Researcher: The target is the probable chemoreceptor glutamine deamidase CheD 2 from Anaeromyxobacter dehalogenans, and the site is a mostly helical surface.

Target sequence: MSLVTVGIGDLAVTGDPRAVIVTHGLGSCIALVAWDPGLRVGGMLHFQLPASALSPERALDAPGTFADTGIPLLFHRLYARGCRKEALVVKAAGGGSFNDRGGAFDIGRRNHAAMWRILRHARVAVVAEDVGGSRSRTVRLFLDSGRVTVQSGDQVAPL

Starting 74-residue minibinder: RKKTKQENVKEIISAQRFFYGDDFTDEDKELKKAILKFFRELLEEYEKKEQIPEFKEYMRYLKESIEKLEKQLQ

Predicted complex (target, then binder):
């Protein structure tokens, strides 16, 4: 087993069947996971904020930080491995609400909305989600199967 | 090795071209309007920043895309 850790604003793509892509500490951030069952290539993006307009300089330094630059980048790297958009199985987790003020300050809700808007622009469906609430999540993609798990505390569930 | 701003901007442009389509050929008019609004807002924010070559390169992509979408939505 080979752990590939994705941090905040990072992404990773691999076809190594021994790999497990993992990201920790999903509060209001979202992990977007894509898997090609035919090619057995998978990827994960951990984005923190909904829109690169919030900080154009950060977007050019760390494009995975934002949904609108990071999501196209994830797919682009999958395409470089031969994946096609129509074959990708897409899942998401995170987007928790940890701000008791709600509304415009609810970054998790805004991240989730931005993700869906961007994916809709490209006609990409998400087949499974574990989004919202107020719990921290760890997400794993197992390259030997395409299985995705979400861990919160000591509980682990398939996604 | 960490990618430079120049390397990142080239990859972002390429990624967005493939993600949205090269020439915005999807016939959904509301989808095109949404992408156009998004690109206009993004261009406005980049125009406010002290200009560096990487911002100029990305803004050129945004302007080209806006022109294509505007022409298609006439």
């Amino acid at each position: 087993m080979s752990l590939v850790t994705v941090g905040i604003g990072d992404l990773a793509v691999t076809g190594d069947p021994r790999a497990v892509i993992v990201t920790h500490g999903l509060g209001s951030c979202i992990a977007l996971v894509a898997w090609d069952p035919g090619l057995r290539v998978g990827g994960m993006l951990h984005f923190q904020l909904p829109a690169s307009a919030l900080s154009p300089e950060r977007a050019l330094d760390a494009p995975g930080t934002f949904a609108d630059t990071g999501i196209p980048l994830l797919f682009h790297r999958l395409y470089a491995r031969g994946c096609r958009k129509e074959a990708l199985v897409v899942k998401a987790a995170g987007g928790g609400s940890f701000n008791d003020r709600g509304g415009a300050f609810d970054i998790g809700r805004r991240n989730h909305a931005a993700m869906w808007r961007i994916l809709r622009h490209a006609r990409v469906a998400v087949v499974a989600e574990d989004v919202g609430g107020s719990r921290s999540r760890t997400v794993r993609l197992f390259l030997d199967s395409g299985r995705v798990t979400v861990q919160s505390g000591d509980q682990v569930a398939p996604l | 090795r960490k990618k430079t701003k120049q390397e990142n901007v080239k990859e972002i442009i390429s990624a967005q071209r493939f993600f949205y389509g090269d020439d915005f050929t999807d016939e959904d008019k509301e989808l095109k309007k949404a992408i156009l609004k998004f690109f206009r807002e993004l261009l406005e924010e980049y125009e406010k920043k002290e200009q560096i070559p990487e911002f100029k390169e990305y803004m050129r992509y945004l302007k080209e895309s806006i022109e294509k979408l505007e022409k298609q939505l006439q």

Modeller: The site includes the target's nonpolar Leu60, Pro72 and Ile118, alongside Asp61, His76, His121 and Arg123. All structures and binding effects here are predicted, not measured. Each design is compared with the template, the best design so far.

Researcher: Does the binder attach better after Phe19→Leu/Leu42→Arg?

Modeller: Yes, it is predicted to, and this becomes the template. In the first helix, Leu19 loses target Ile71 and Ile118. In the second, Arg42 trades contact with target Ala53 for a salt bridge to Asp68, which may outweigh that loss.

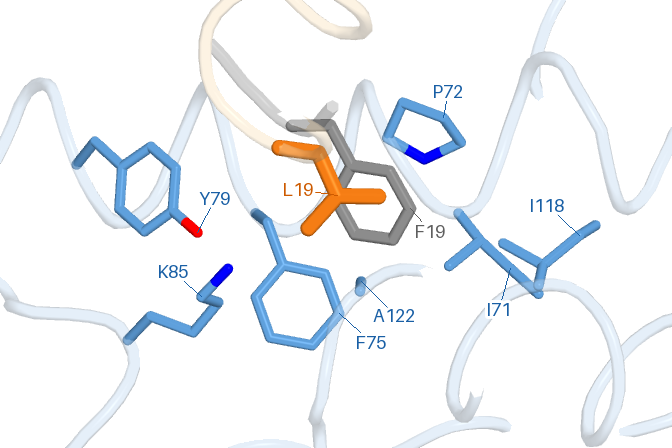
Phe19→Leu (old side chain gray, new orange) near target Ile71, Phe75 and Ile118 (blue). Here and below, any dashes link polar atoms that lie close in one sampled model; the text goes by what most predictions agree on, which may be fewer bonds.

Researcher: How does Ala15→Asn/Tyr20→Leu affect the bound state?

Modeller: Its modelled stability is about the same, so the template stays. Asn15 adds a hydrogen bond to target His76 and Leu20 reaches target Ala122, but binder Glu11 loses its salt bridge to target Arg77.

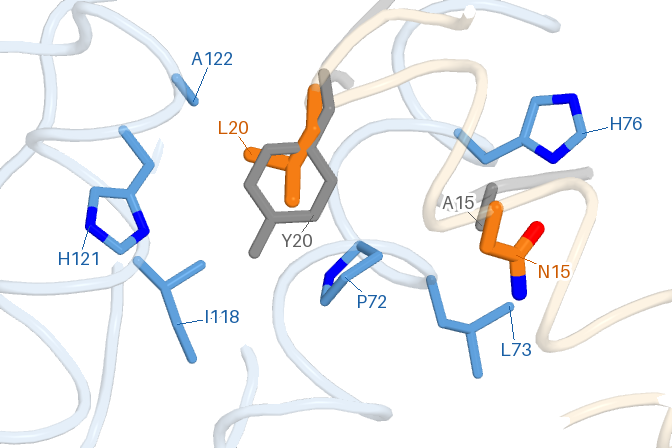
Ala15→Asn/Tyr20→Leu near target His76, His121 and Ala122.

Researcher: What's the likely effect of Leu19→Phe/Phe38→Tyr/Glu50→Pro?

Modeller: A slight predicted gain in binding, and all three carry forward. The restored ring reaches target Ile71, Ile118 and Leu119, plausibly filling this hydrophobic patch better. Tyr38 keeps the same partners, and loop position 50 has no lasting contact either way.

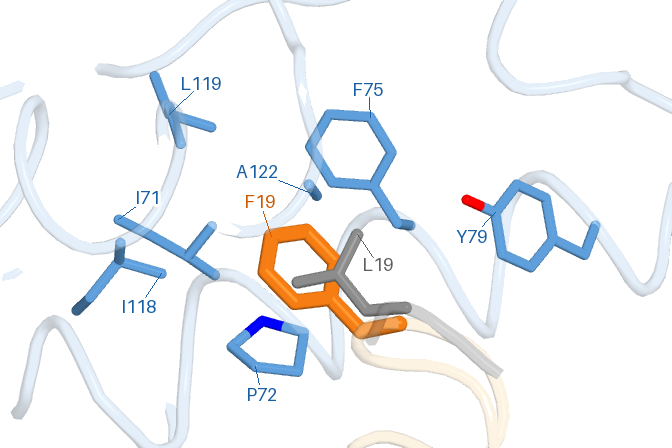
Leu19→Phe near target Ile71, Ile118 and Leu119.

Researcher: Does Lys5→His/Phe18→Glu/Ile35→Leu improve attachment?

Modeller: No, predicted attachment is about as before, and the template stands. His5 hydrogen-bonds to target Asp61, Glu18 replaces packing against target His76 with a hydrogen bond, and Leu35 still meets target His121.

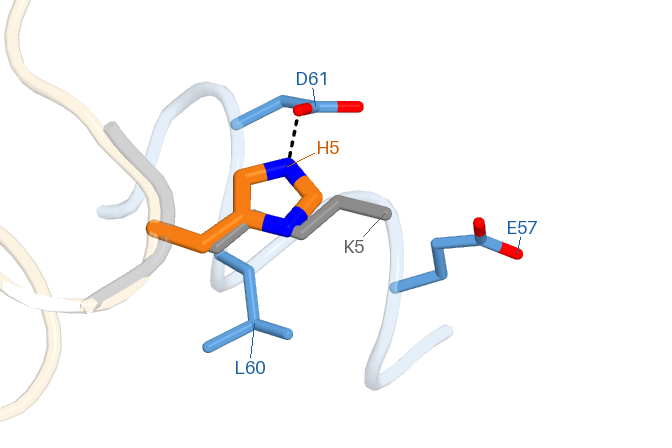
Lys5→His near target Leu60 and Asp61.

Researcher: What does Phe18→Glu/Ile35→Leu/Phe55→Val do to the bound state?

Modeller: The model destabilises it, so these are dropped. In the third helix, Val55 loses the ring's contacts with target Pro56, Glu57 and Leu60, and the binder shifts. The other two substitutions are tolerated alongside His5, which suggests valine is costly in this setting.

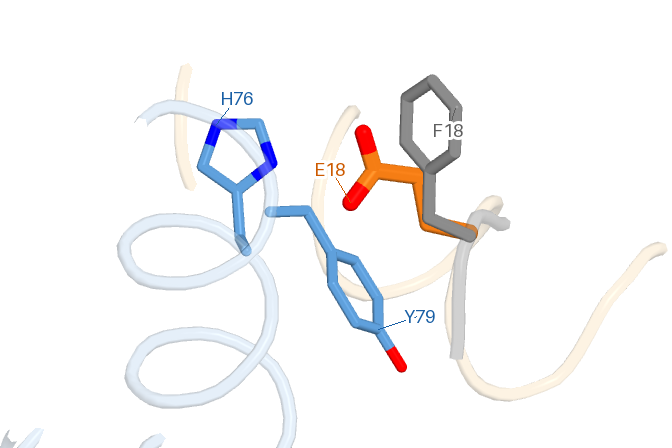
Phe18→Glu near target His76 and Tyr79.

Researcher: What should I expect from Asp28→Thr/Tyr46→Thr?

Modeller: A predicted loss in binding. Loop residue 28 gives up its salt bridge to target Arg123, while residue 46 lets go of target Ser52, Ala53 and Pro56. The binder moves, perhaps because threonine offers neither aspartate's charge nor tyrosine's reach.

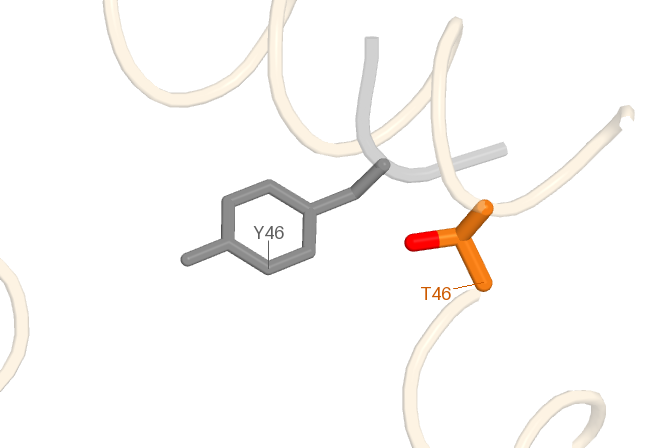
Tyr46→Thr, with the old binder overlaid on the new pose.

Researcher: Is attachment better with Asn8→Arg/Arg42→Leu?

Modeller: No, it is computed to be similar, and neither is kept. Arg8 retains the hydrogen bond to target Leu60's backbone and pairs with target Asp61. Leu42 removes a positive charge near target Arg117, but binder Asp26 loses its salt bridge to target Arg123.

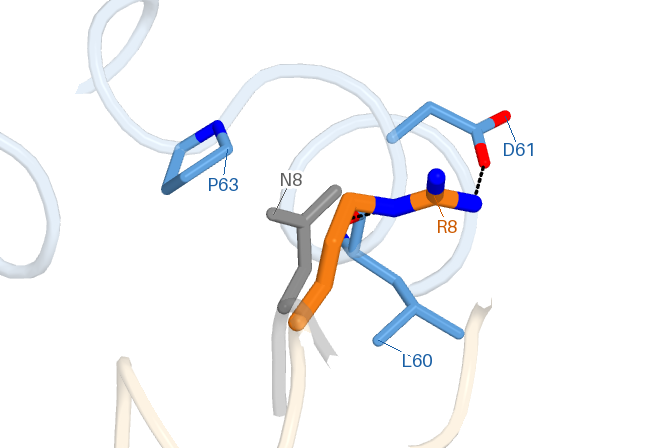
Asn8→Arg near target Leu60 and Asp61.

Researcher: How would you characterise the bound state after Lys3→Glu/Ile35→His?

Modeller: Greatly destabilised in the prediction. Glu3 removes a like charge near target Arg77, and His35 adds a hydrogen bond to target His121's backbone. Both look favourable, so these contacts don't explain the result, though elsewhere binder Phe18 and Tyr38 lose some packing.

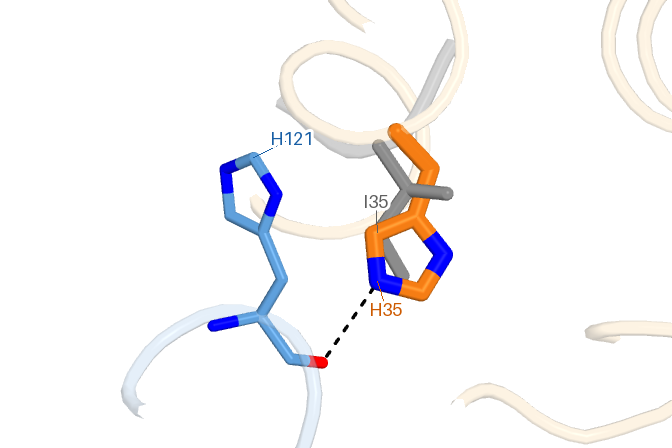
Ile35→His beside target His121.

Researcher: What's the likely result of Ala15→Met/Asp28→Trp?

Modeller: Weaker predicted binding. Met15 spreads onto target Thr69 and Leu73, while Trp28 leaves target Arg123 for Asp68 and Thr69 as the binder repositions. Added bulk or the missing salt bridge could be responsible.

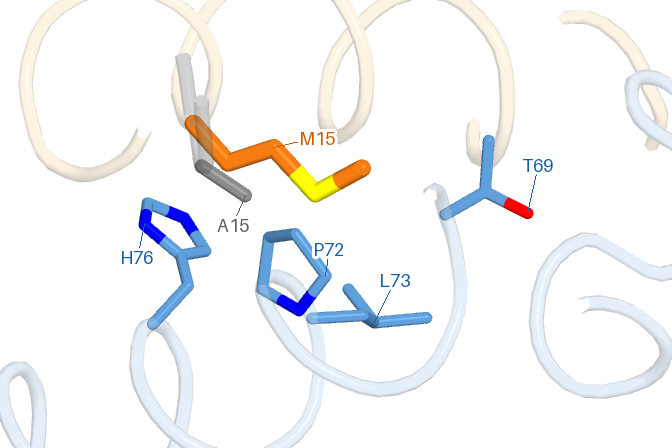
Ala15→Met near target Thr69, Pro72, Leu73 and His76.

Researcher: Does the binder hold better with Phe18→Glu/Tyr20→Pro/Tyr46→Leu?

Modeller: No, it is predicted to hold far less well. Its placement is too uncertain to assign contacts. Rings that lay against target His76, His121 and Pro56 are gone, and proline may distort the first helix.

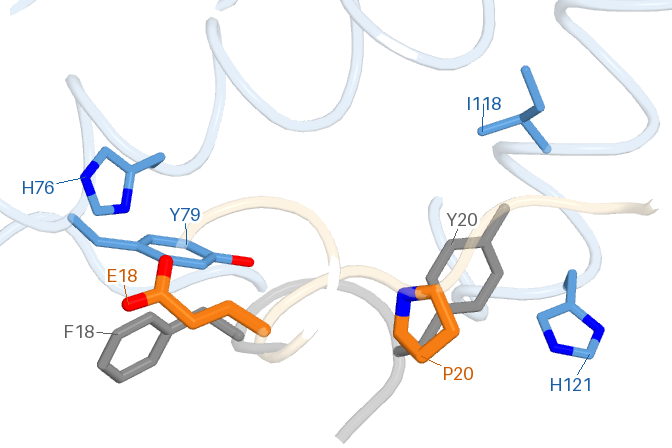
Phe18→Glu/Tyr20→Pro with target His76, Tyr79 and His121.

Researcher: How does the bound state respond to Ser14→Tyr/Tyr38→Leu/Glu45→Tyr?

Modeller: It is strongly destabilised in the model. Tyr14 only grazes target His76, where serine made a hydrogen bond. The binder shifts, with Leu38 leaving target Arg117, Ile118 and His121, and Tyr45's new contacts with target Pro56 and Glu57 apparently cannot compensate.

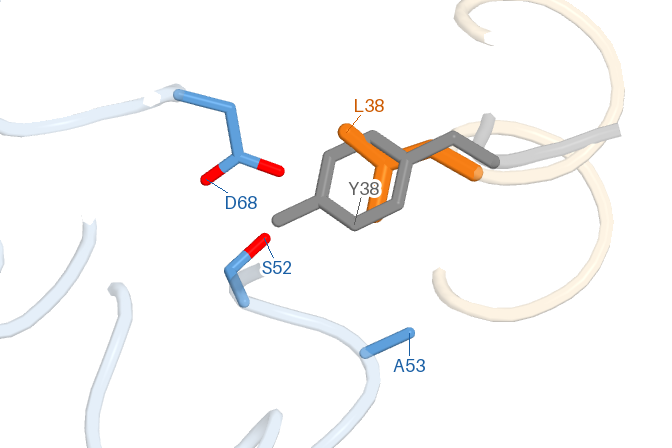
Tyr38→Leu, with the binders overlaid, near target Ala53 and Asp68.

Researcher: What's the likely effect of Glu45→Tyr/Tyr46→Leu/Phe55→Ile?

Modeller: A large predicted loss in binding, with no reliable placement. The template's Tyr46 and Phe55 both rest against target Pro56, so removing both rings may loosen that end of the interface.

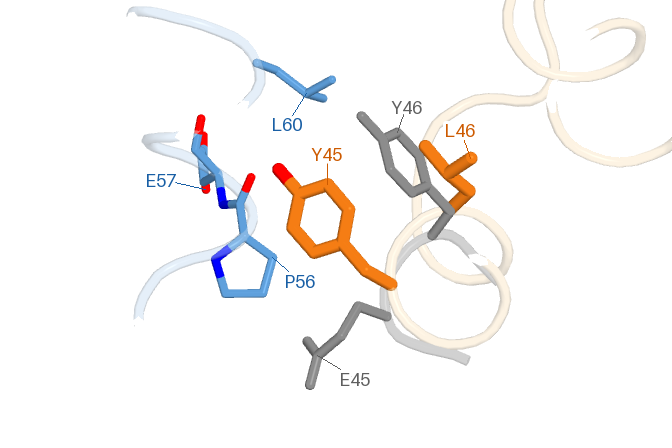
Glu45→Tyr/Tyr46→Leu, with the binders overlaid, and target Pro56, Glu57 and Leu60.

Researcher: Does Lys5→His/Glu27→Arg/Lys37→Glu make it attach better?

Modeller: Yes, slightly, by prediction, and this becomes the template. His5 hydrogen-bonds to target Asp61. Loop residue 27, previously unengaged, bonds to target His121's backbone despite a like charge at target Lys85. Residue 37 still only brushes target Arg117, so the new hydrogen bonds seem the likelier explanation.

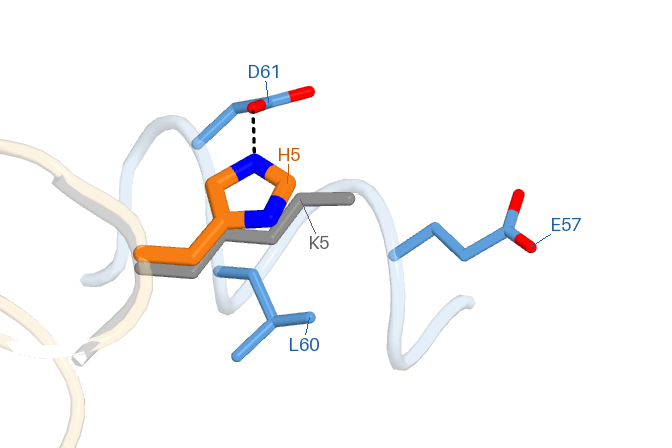
Lys5→His near target Glu57, Leu60 and Asp61.

Researcher: What is the impact of Glu11→Gln/Arg27→Gln/Glu45→Phe on the bound state?

Modeller: It is predicted to be destabilised. Neutral Gln11 loses the salt bridge to target Arg77, and binder Asp28 loses its own to target Arg123. Gln27's hydrogen bond to that arginine and Phe45's packing around target Ala53 seem insufficient replacements.

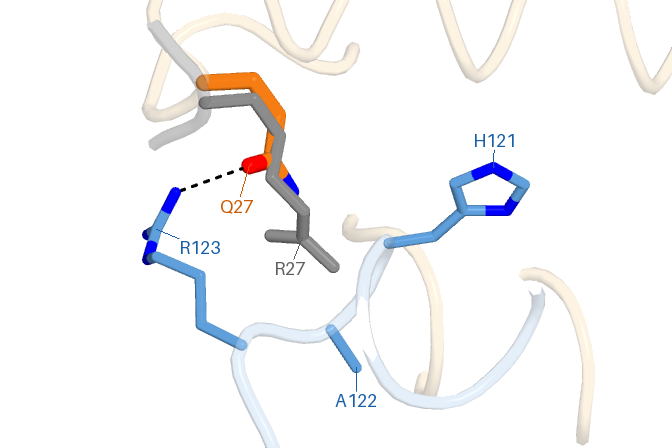
Arg27→Gln near target His121 and Arg123.

Researcher: What is likely with Phe18→Glu/Leu31→Glu/Phe55→Val?

Modeller: A predicted gain in binding, making this the template. Glu31 turns packing against target Arg123 into a salt bridge, Glu18 hydrogen-bonds to target His76, and Val55 only skims target Pro56. Glu18 and Val55 also appear in a losing design, which points to Glu31, although the templates differ too.

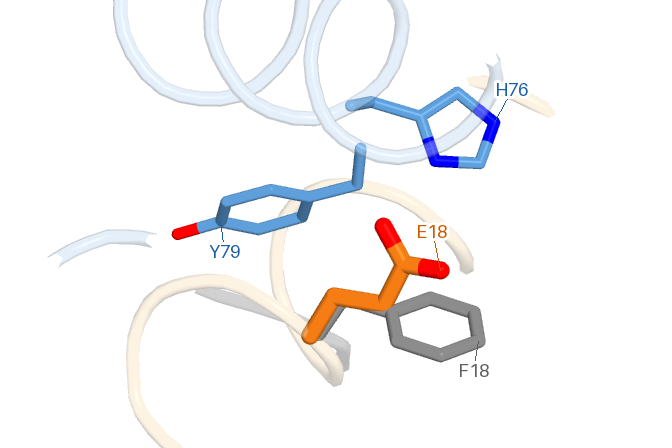
Phe18→Glu beside target His76 and Tyr79.

Researcher: Does attachment improve after Asn8→Arg/Arg27→Val/Lys49→Gln?

Modeller: No, it is modelled as much the same, so the template stays. Arg8 and Gln49 preserve hydrogen bonds to the target backbone at Leu60 and Ala53. Val27 loses the one to target His121, apparently at little cost.

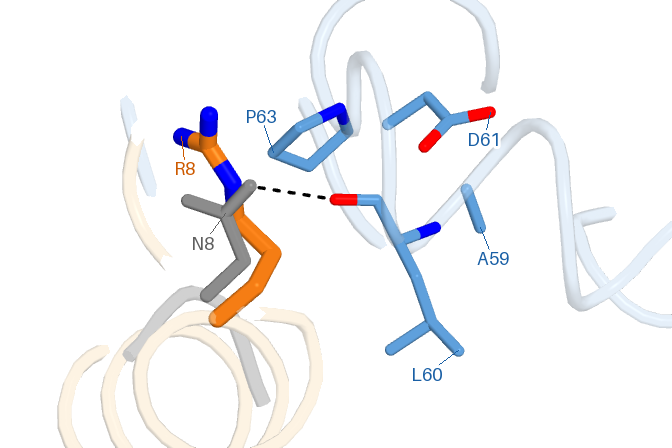
Asn8→Arg near target Leu60 and Pro63.

Researcher: How does His5→Lys/Ser14→Glu/Ile35→Leu affect the bound state?

Modeller: Its computed stability is essentially unaltered, and none is kept. Lys5 swaps a hydrogen bond to target Asp61 for a salt bridge, Glu14 settles against target His76, and Leu35 stays on target His121.

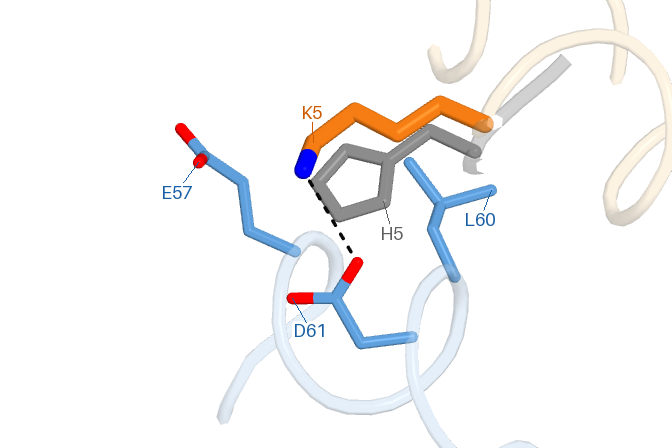
His5→Lys near target Leu60 and Asp61.

Researcher: Which design is best overall?

Modeller: The one carrying Lys5→His/Phe18→Glu/Glu27→Arg/Leu31→Glu/Lys37→Glu/Phe38→Tyr/Leu42→Arg/Glu50→Pro/Phe55→Val. It is predicted to bind far better than the start, with a confidently modelled interface.

Its sequence: RKKTHQENVKEIISAQREFYGDDFTDRDKEEKKAILEYFRERLEEYEKKPQIPEVKEYMRYLKESIEKLEKQLQ

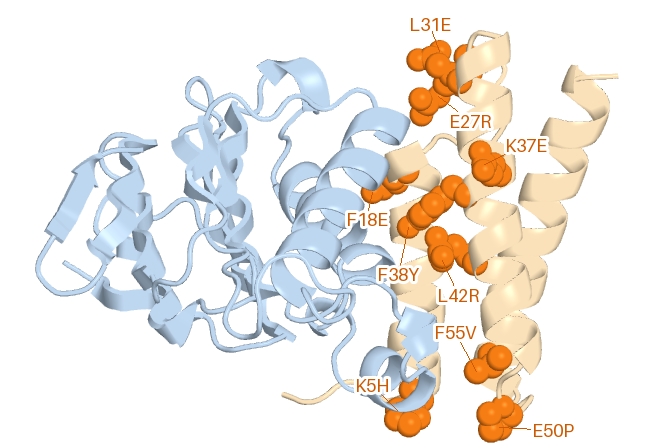
The final complex, with the target pale blue, the binder pale orange and side chains that differ from the start as orange spheres.

Researcher: What does this target want from a binder?

Modeller: The predictions favour a hydrophobic centre, with binder Phe19 against target Ile71, Phe75 and Ile118, and a compact residue at 15 over target Pro72. They also favour aromatic rings at binder 38, against target Arg117 and His121, and at 46, against target Ser52 and Pro56. Around these, they favour acidic side chains at binder 11 and 31, facing target Arg77 and Arg123, and histidine or lysine at 5, facing target Asp61.

They argue against shrinking binder Tyr46, replacing Asp28 with a neutral residue, or placing proline at 20 or histidine at 35. Every design combines substitutions, so each of these preferences remains an inference.